# Designing a minibinder against photosystem II extrinsic protein U

This site on photosystem II extrinsic protein U from Nostoc sp. poses a mixed chemical problem. A loop containing proline and glycine lies beside helices that present leucine among many polar side chains. A binder must cover the nonpolar patches while compensating polar groups for the water it displaces.

Target sequence: GSLQSFLVPQIPVLAIERQNRADAKLATEFGEKIDLNNTNVRAFQQYPGLYPTLAKKIIQNAPYGKVEDVLNLPGLSDGQKQLLQSNFDKFTVTELEPAFNEGDDRFNNGIYR

Starting minibinder, 63 residues: SEDEDLEALNEIIDVIFETTDPETKRQLLEAFERFANTPRLRKYQEQIDITRKILKKLFAKLQ

Backbone model:
């Protein structure tokens, strides 16, 4: 059939859909809060003292049912516990998203190391 | 860059939490203050202030 006019609009729609998926990832990874179950390790860098040691421990012991469960991590110093408690309002917990947890995706950000 | 400054600050804090030597910890706290007051990190000052309070409390406990 004649689809010429439909093909031209579809190219911008596909670009918009790619942008929307990128925006949704930004909202869940770098938006309002750090999701202890899904967010990339580098997002912890913005909270001084949470990166890299605490962030790695948090990710390695995911998933969590609630934010407060992060205090049950083994080997936390008193200072690390206080840092986590002081930043609880910056954390959230949601269901695991496979797209963020494939292989080492939570750690993979070092293309420019 | 801003990312490099945050990384350095985080590394200093990591070592502060792991060291037990009071003089080394004191020197690291001085380094923390130098990096924390960098103009490029101004947008993170609220988070830095939270961490500063905790670090100073921990240092006072070593007295």
């Amino acid at each position: 059939g004649s689809l010429q006019s439909f093909l031209v609009p579809q190219i911008p729609v596909l670009a918009i859909e790619r942008q929307n998926r990128a925006d949704a990832k930004l909202a869940t990874e770098f938006g309002e809060k750090i999701d202890l179950n899904n967010t990339n390790v580098r997002a912890f860098q913005q909270y001084p003292g949470l990166y890299p040691t605490l962030a790695k421990k948090i990710i390695q012991n995911a998933p969590y049912g609630k934010v407060e469960d992060v205090l049950n991590l083994p080997g936390l110093s008193d200072g690390q516990k206080q840092l986590l408690q002081s930043n609880f309002d910056k954390f959230t917990v949601t269901e695991l998203e496979p797209a963020f947890n494939e292989g080492d995706d939570r750690f993979n950000n070092g293309i420019y190391r | 860059s801003e990312d490099e400054d945050l990384e350095a600050l985080n590394e200093i804090i990591d070592v502060i939490f792991e060291t037990t030597d009071p003089e080394t910890k004191r020197q690291l706290l001085e380094a923390f203050e130098r990096f924390a007051n960098t103009p490029r990190l101004r947008k993170y000052q609220e988070q830095i202030d939270i961490t500063r309070k905790i670090l100073k409390k921990l240092f006072a406990k070593l007295q």

All structures and outcomes here are computed, and none is measured in a laboratory. At the start, binder helix 1 lies along the target loop around Pro48 and extends Phe17 to target Gly79, Gln80 and Leu83. Binder helix 3 also meets both regions. Each round changes the baseline, meaning the best binder so far.

Round 1. Once the change of isoleucine 50 to threonine is in the sequence, predicted affinity is slightly higher. Either side chain on helix 3 only grazes target Ser86 and Asn87. Threonine may suit these polar neighbours, but the contacts do not explain the gain. The change enters the baseline.

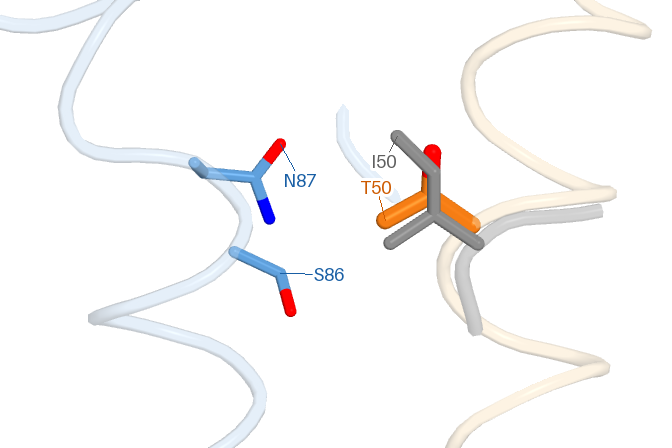
Isoleucine 50 to threonine, with the old side chain gray, the new one orange, and target Ser86 and Asn87 blue. Here and below, any dashes link polar atoms that lie close in one sampled model; the description keeps to bonds found in a majority of the models.

Round 2. Changing isoleucine 54 to alanine and leucine 58 to aspartate counts as a predicted winner for binding. In helix 3, Ile54 rests against target Gln82 and Leu83, whereas Ala54 meets Gly79 and Leu83. Asp58 replaces leucine's packing on target Gly79 with hydrogen bonds to that residue's backbone and to Ser77, and binder Lys57 now reaches target Asp78. The smaller alanine may let the helix settle where aspartate can bond, although their effects are not separated. Both are carried forward.

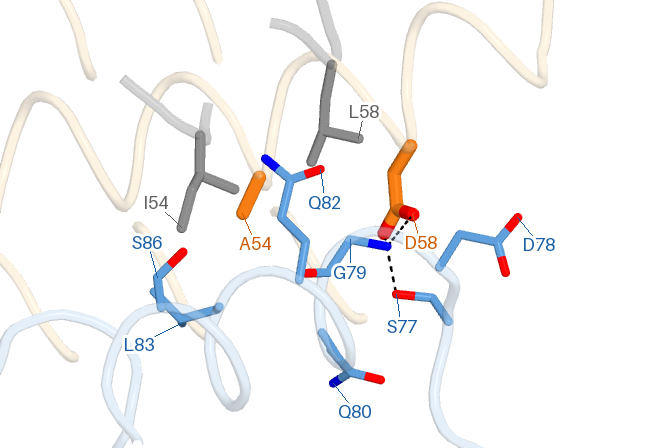
Isoleucine 54 to alanine and leucine 58 to aspartate, with target Ser77, Asp78, Gly79, Gln82 and Leu83.

Round 3. The binder bearing lysine 61 to glutamate performs like the baseline in the prediction. Near the end of helix 3, a salt bridge to target Asp78 gives way to contact between like charges. The bridge therefore seems to contribute little, perhaps because water screens it. Lysine stays.

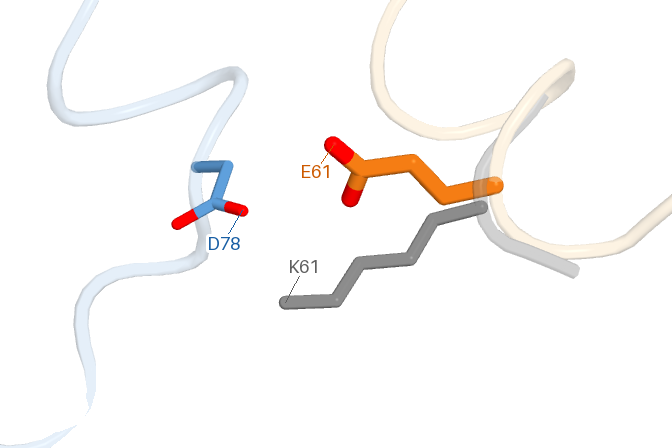
Lysine 61 to glutamate, beside target Asp78.

Round 4. If alanine 54 to serine and lysine 61 to tyrosine are engineered in, the target is expected to find the binder a far looser partner. Ser54 still meets target Gly79 and Leu83 and adds hydrogen bonds to their backbone, while Tyr61 loses the salt bridge and only brushes target Asp78. That bridge appears dispensable in round 3, so the cost may come from burying a hydroxyl or accommodating the ring. Neither change is kept.

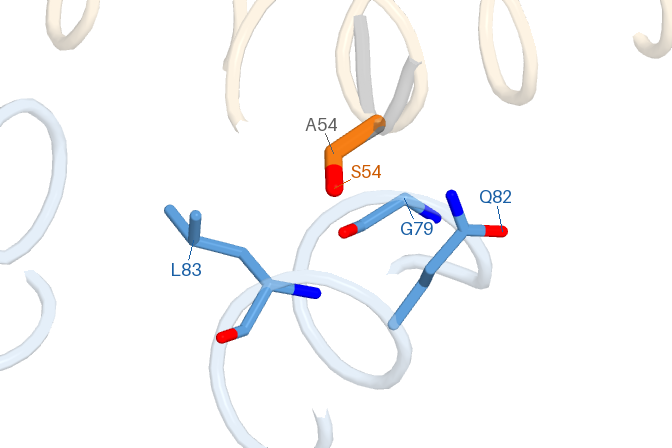
Alanine 54 to serine, with target Gly79, Gln82 and Leu83.

Round 5. With threonine 20 to lysine and glutamine 47 to serine in place, computed affinity is essentially unchanged. Binder loop position 20 has no lasting target contact in either form, and Ser47 in helix 3 touches target Pro48 as glutamine does. The baseline stands.

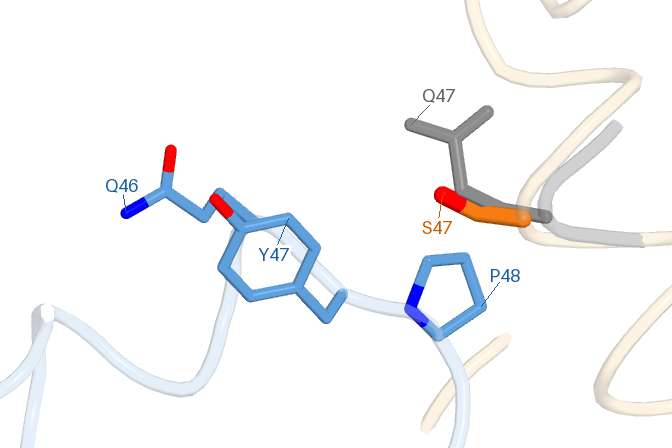
Glutamine 47 to serine, with target Gln46, Tyr47 and Pro48.

Round 6. Aspartate 14 to tryptophan rates as a heavy loss for predicted binding. Asp14 in helix 1 touches target Pro52 and hydrogen bonds to both the side chain and backbone of Thr53. Tryptophan instead lies against target Thr53, Leu54 and Gln80 without those bonds. Bulky packing appears to be a poor substitute for a polar partner here, and aspartate is retained.

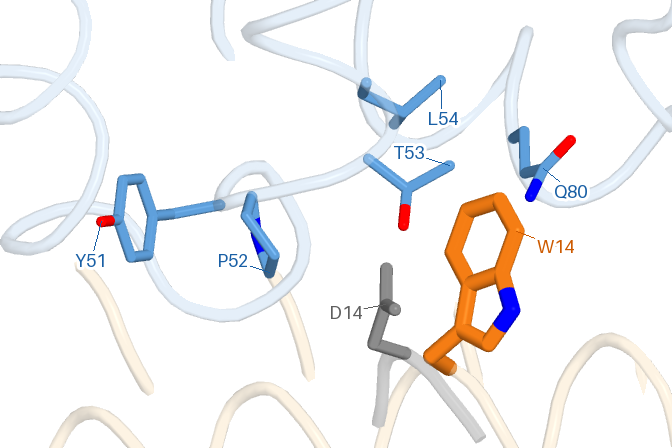
Aspartate 14 to tryptophan, with target Pro52, Thr53, Leu54 and Gln80.

Round 7. The binder carrying leucine 6 to serine, asparagine 10 to tyrosine, glutamine 47 to phenylalanine and alanine 54 to tyrosine is predicted to fall far below the baseline. Beforehand, binder Asn10 bonds to the backbone of target Gln45, Gly49, Leu50 and Tyr51, while binder Leu6 and Gln47 touch target Pro48. The variant cannot be placed reliably, so its contacts are unknown. Three new rings may crowd the interface, but no single change can be blamed. All are dropped.

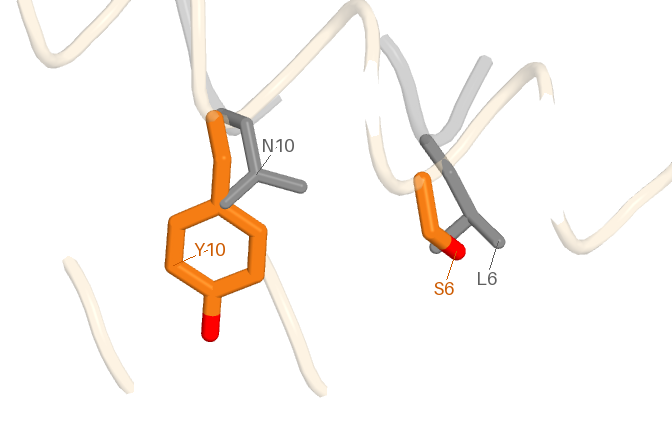
Asparagine 10 to tyrosine and leucine 6 to serine, with the old binder laid onto the new pose and no target residue near enough to draw.

Round 8. Changing glutamate 18 to serine leaves the target with a partner of similar predicted affinity. Glu18 in helix 1 only skims target Thr53 and Gln80, and serine makes no persistent contact, so there seems little to lose. Glutamate stays.

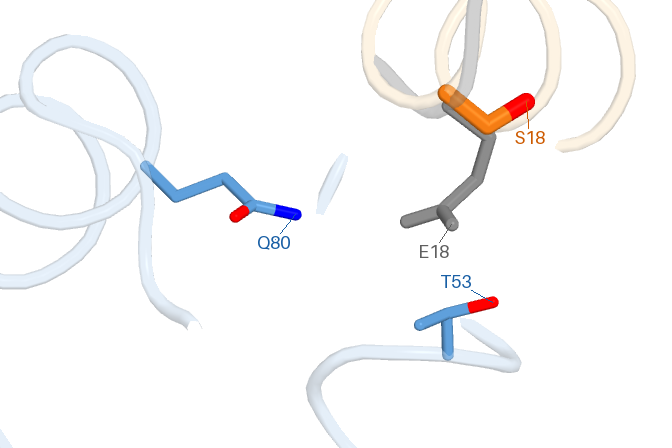
Glutamate 18 to serine, with target Thr53 and Gln80.

Round 9. Once lysine 57 to asparagine is introduced, predicted affinity is lower. Lys57 in helix 3 lies against target Asp78 and Gln82 and hydrogen bonds to the latter. Asparagine preserves the Gln82 interactions but no longer reaches Asp78, suggesting that length or charge matters. The change is rejected.

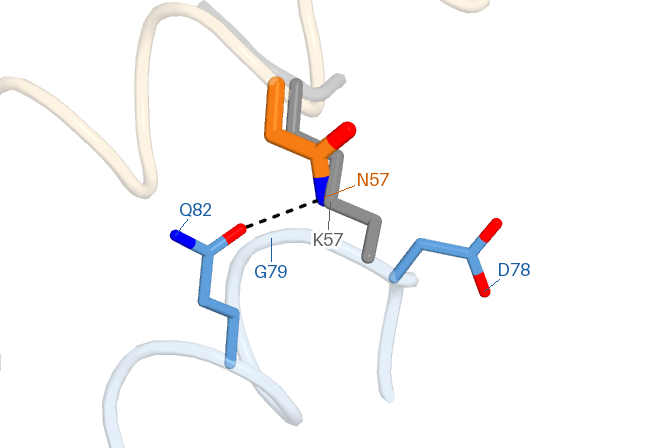
Lysine 57 to asparagine, with target Asp78, Gly79 and Gln82.

Round 10. The combination of glutamate 23 to arginine, alanine 31 to arginine, alanine 54 to proline and lysine 57 to leucine is a predicted loser for binding. Neither helix 2 arginine engages the target. Pro54 adds contact with target Gln82, while Leu57 keeps target Asp78 but loses Gln82. Proline may distort helix 3, though its effect is not isolated. The baseline is retained.

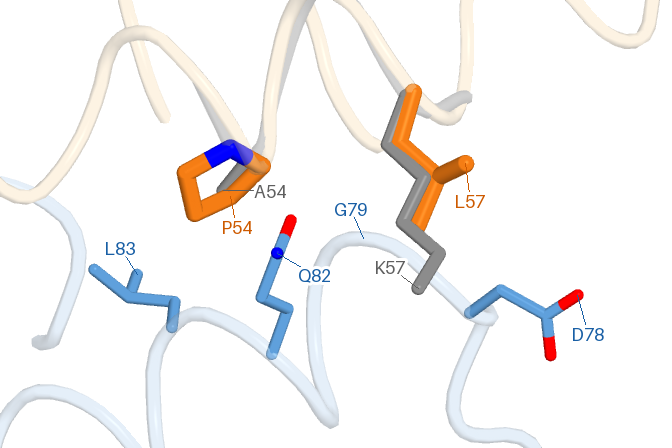
Alanine 54 to proline and lysine 57 to leucine, with target Asp78, Gly79, Gln82 and Leu83.

Round 11. The binder bearing threonine 24 to arginine, threonine 38 to glycine, threonine 51 to valine and alanine 54 to isoleucine underperforms the baseline in the prediction. Positions 24 and 38 lie off the interface. Val51 trades a hydrogen bond to the backbone of target Pro48 for packing, and Ile54 adds contact with target Gln82. Binder Leu9 and Asn10 lose their contacts with target Pro48 and Tyr51, respectively, so added bulk on helix 3 may displace helix 1. Nothing is kept.

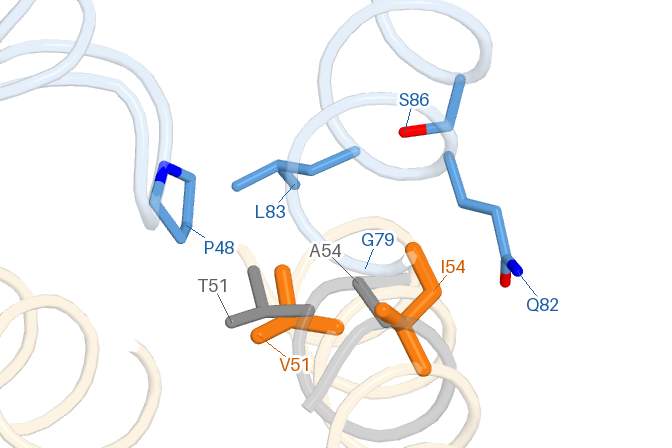
Alanine 54 to isoleucine and threonine 51 to valine, with target Pro48, Gly79, Gln82 and Leu83.

Round 12. If asparagine 10 to phenylalanine, phenylalanine 17 to leucine, alanine 54 to asparagine and lysine 57 to threonine are built in, the modelled binder becomes a far looser partner. No dependable arrangement emerges from which to read contacts. Phenylalanine cannot reproduce the side-chain hydrogen bonds of binder Asn10, and the other changes alter residues facing the target helix from Asp78 to Leu83. Both patches may suffer, and the set is discarded.

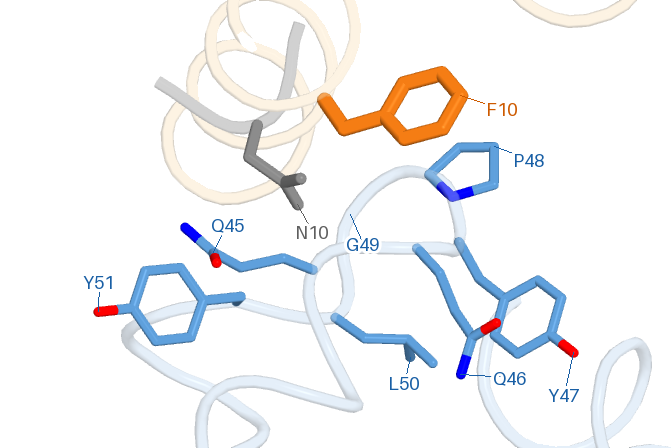
Asparagine 10 to phenylalanine, with target Gln45 through Tyr51.

Round 13. With asparagine 10 to glutamine and lysine 57 to asparagine in the sequence, expected affinity is lower. Gln10 keeps backbone bonds to target Gln45 and Gly49 but exchanges those to Leu50 and Tyr51 for Tyr47. Asn57 again misses target Asp78. Because that change is unfavorable alone, glutamine is not shown to be harmful. Neither is adopted.

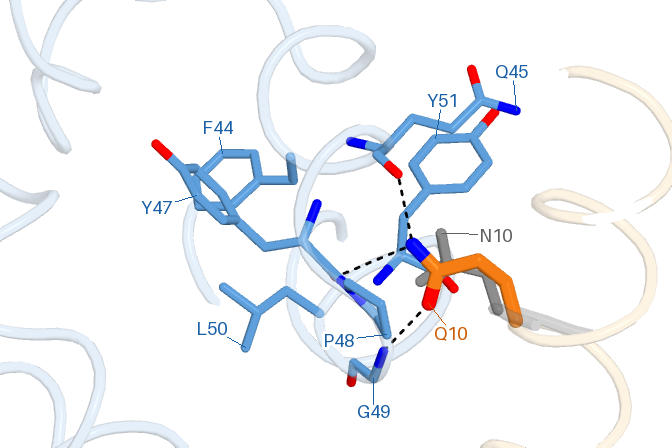
Asparagine 10 to glutamine, with target Gln45, Tyr47, Pro48, Gly49 and Tyr51.

Round 14. Together, lysine 25 to alanine, asparagine 37 to alanine, glutamine 47 to serine and lysine 61 to glutamate count as a slight win for predicted binding. Ser47 maintains contact with target Pro48, and Glu61 gives up the salt bridge to target Asp78. Binder Tyr44 and Ile48 gain packing on target Gln46 and Pro48, respectively. The alanines make no stable target contact but may steady helix 2; the source of the gain is unresolved. All four join the baseline.

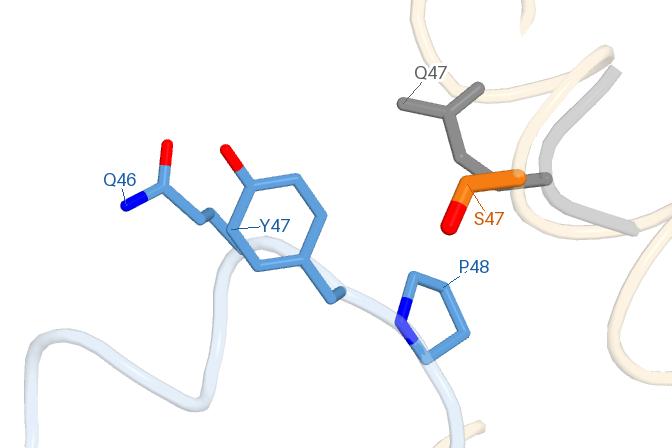
Glutamine 47 to serine, near target Gln46, Tyr47 and Pro48.

Round 15. The binder with threonine 51 to valine is predicted to match the baseline. Similar in shape but lacking a hydroxyl, valine rests on target Pro48 instead of bonding to its backbone. This tolerance points to Ile54 as the likelier liability in round 11, although the baselines differ. Threonine stays.

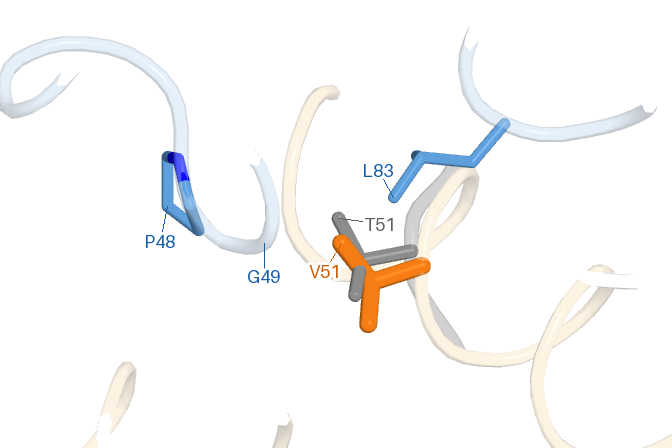
Threonine 51 to valine, with target Pro48, Gly49 and Leu83.

Round 16. If tyrosine 44 to serine is engineered in, the target is expected to hold the binder about as tightly. This binder loop residue loses its contact with target Gln46, and binder Ile48 leaves target Pro48, so neither contact seems essential. The change is not carried forward.

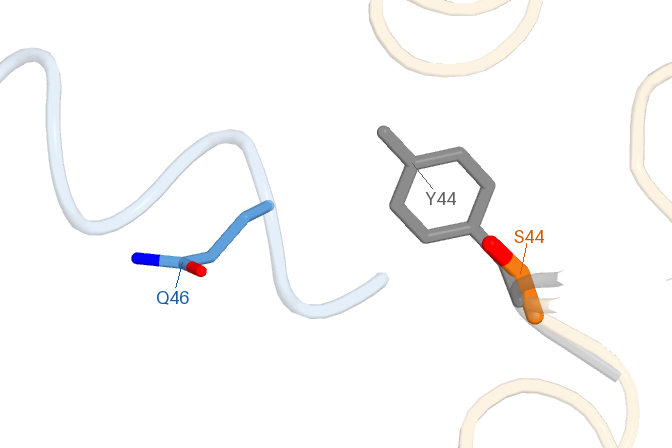
Tyrosine 44 to serine, with target Gln46.

Round 17. Once glutamate 7 to aspartate and lysine 57 to methionine are present, predicted affinity is about the same. Asp7 in helix 1 gains a hydrogen bond to target Gln45, and Met57 covers target Asp78, Gly79 and Gln82 just as lysine does. A long, flexible side chain may thus matter more than charge at position 57, unless Asp7 masks a loss. The baseline stands.

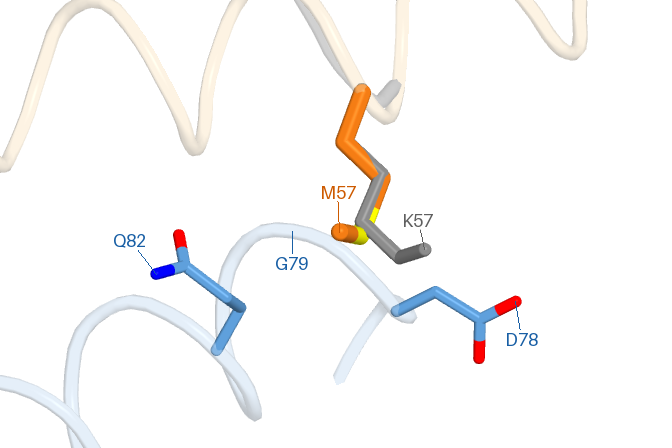
Lysine 57 to methionine, with target Asp78, Gly79 and Gln82.

Round 18. Aspartate 14 to glutamine rates as neutral for predicted binding. Glutamine keeps a hydrogen bond to target Thr53, adds others to the backbone of Gly49 and Tyr51, and touches Tyr51 and Pro52. Compared with tryptophan, this suggests that bonding to Thr53 matters more than negative charge. Aspartate stays.

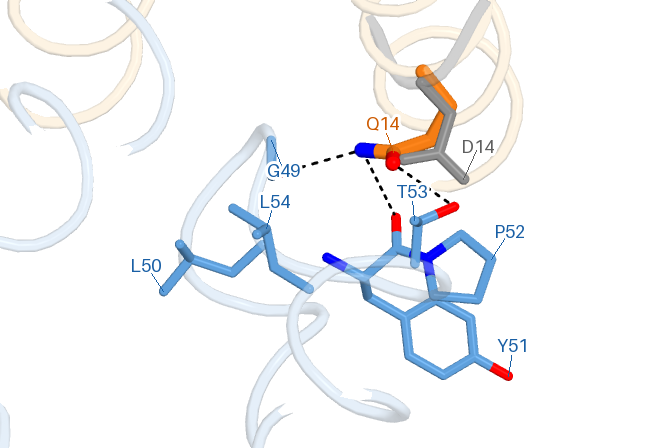
Aspartate 14 to glutamine, with target Gly49, Tyr51, Pro52 and Thr53.

Round 19. The binder bearing lysine 53 to leucine performs like the baseline in the computation. Both side chains on helix 3 make only glancing contact with target Gln82, consistent with a peripheral position. The change is not kept.

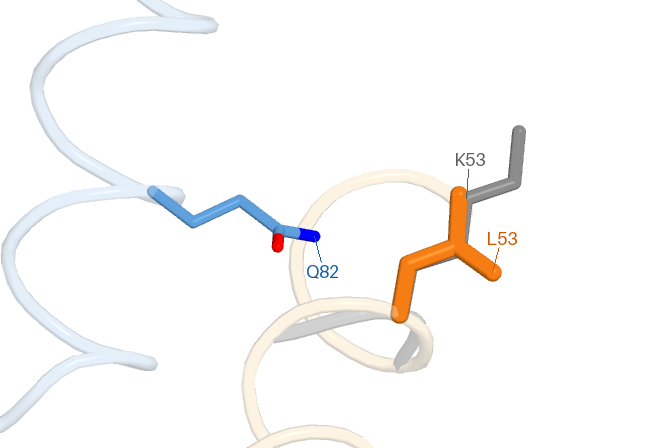
Lysine 53 to leucine, with target Gln82.

The best design is that of round 14, which also carries the changes from rounds 1 and 2. It is predicted to bind far better than the start, and its interface is modelled with confidence.

Final sequence: SEDEDLEALNEIIDVIFETTDPETARQLLEAFERFAATPRLRKYQESIDTTRKALKKDFAELQ

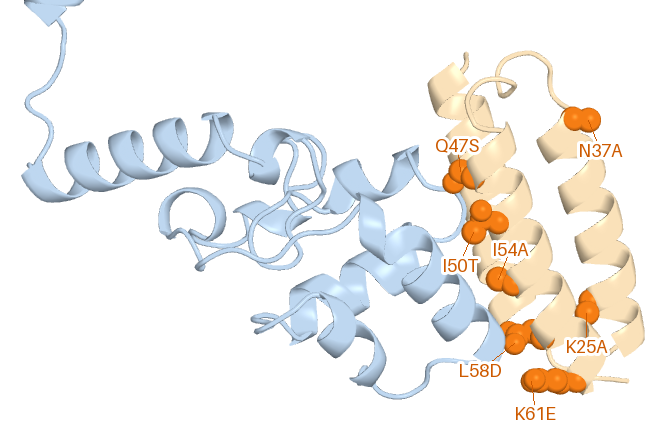
The whole final complex, with the target pale blue, the binder pale orange, and side chains that differ from the start as orange spheres.

On binder helix 1, the predictions favor polar side chains that bond to the target loop and its neighbours: asparagine at 10 for the backbone, and aspartate or glutamine at 14 for target Thr53. Binder Leu6, Leu9, Ile13 and Phe17 supply the surrounding nonpolar packing, though none is tested alone. On helix 3, the predictions favor alanine at 54 against target Gly79 and Leu83, paired with aspartate at 58 for target Ser77 and the Gly79 backbone. Position 57 appears to need a long side chain spanning target Asp78 and Gln82.

Binder positions 18, 44, 47, 51, 53 and 61 each tolerate a substitution. The predictions disfavor tryptophan at 14 and asparagine at 57 and, on evidence from combined changes only, aromatic rings at 10 and larger or polar residues at 54. Added contacts alone do not reliably raise predicted affinity at this site.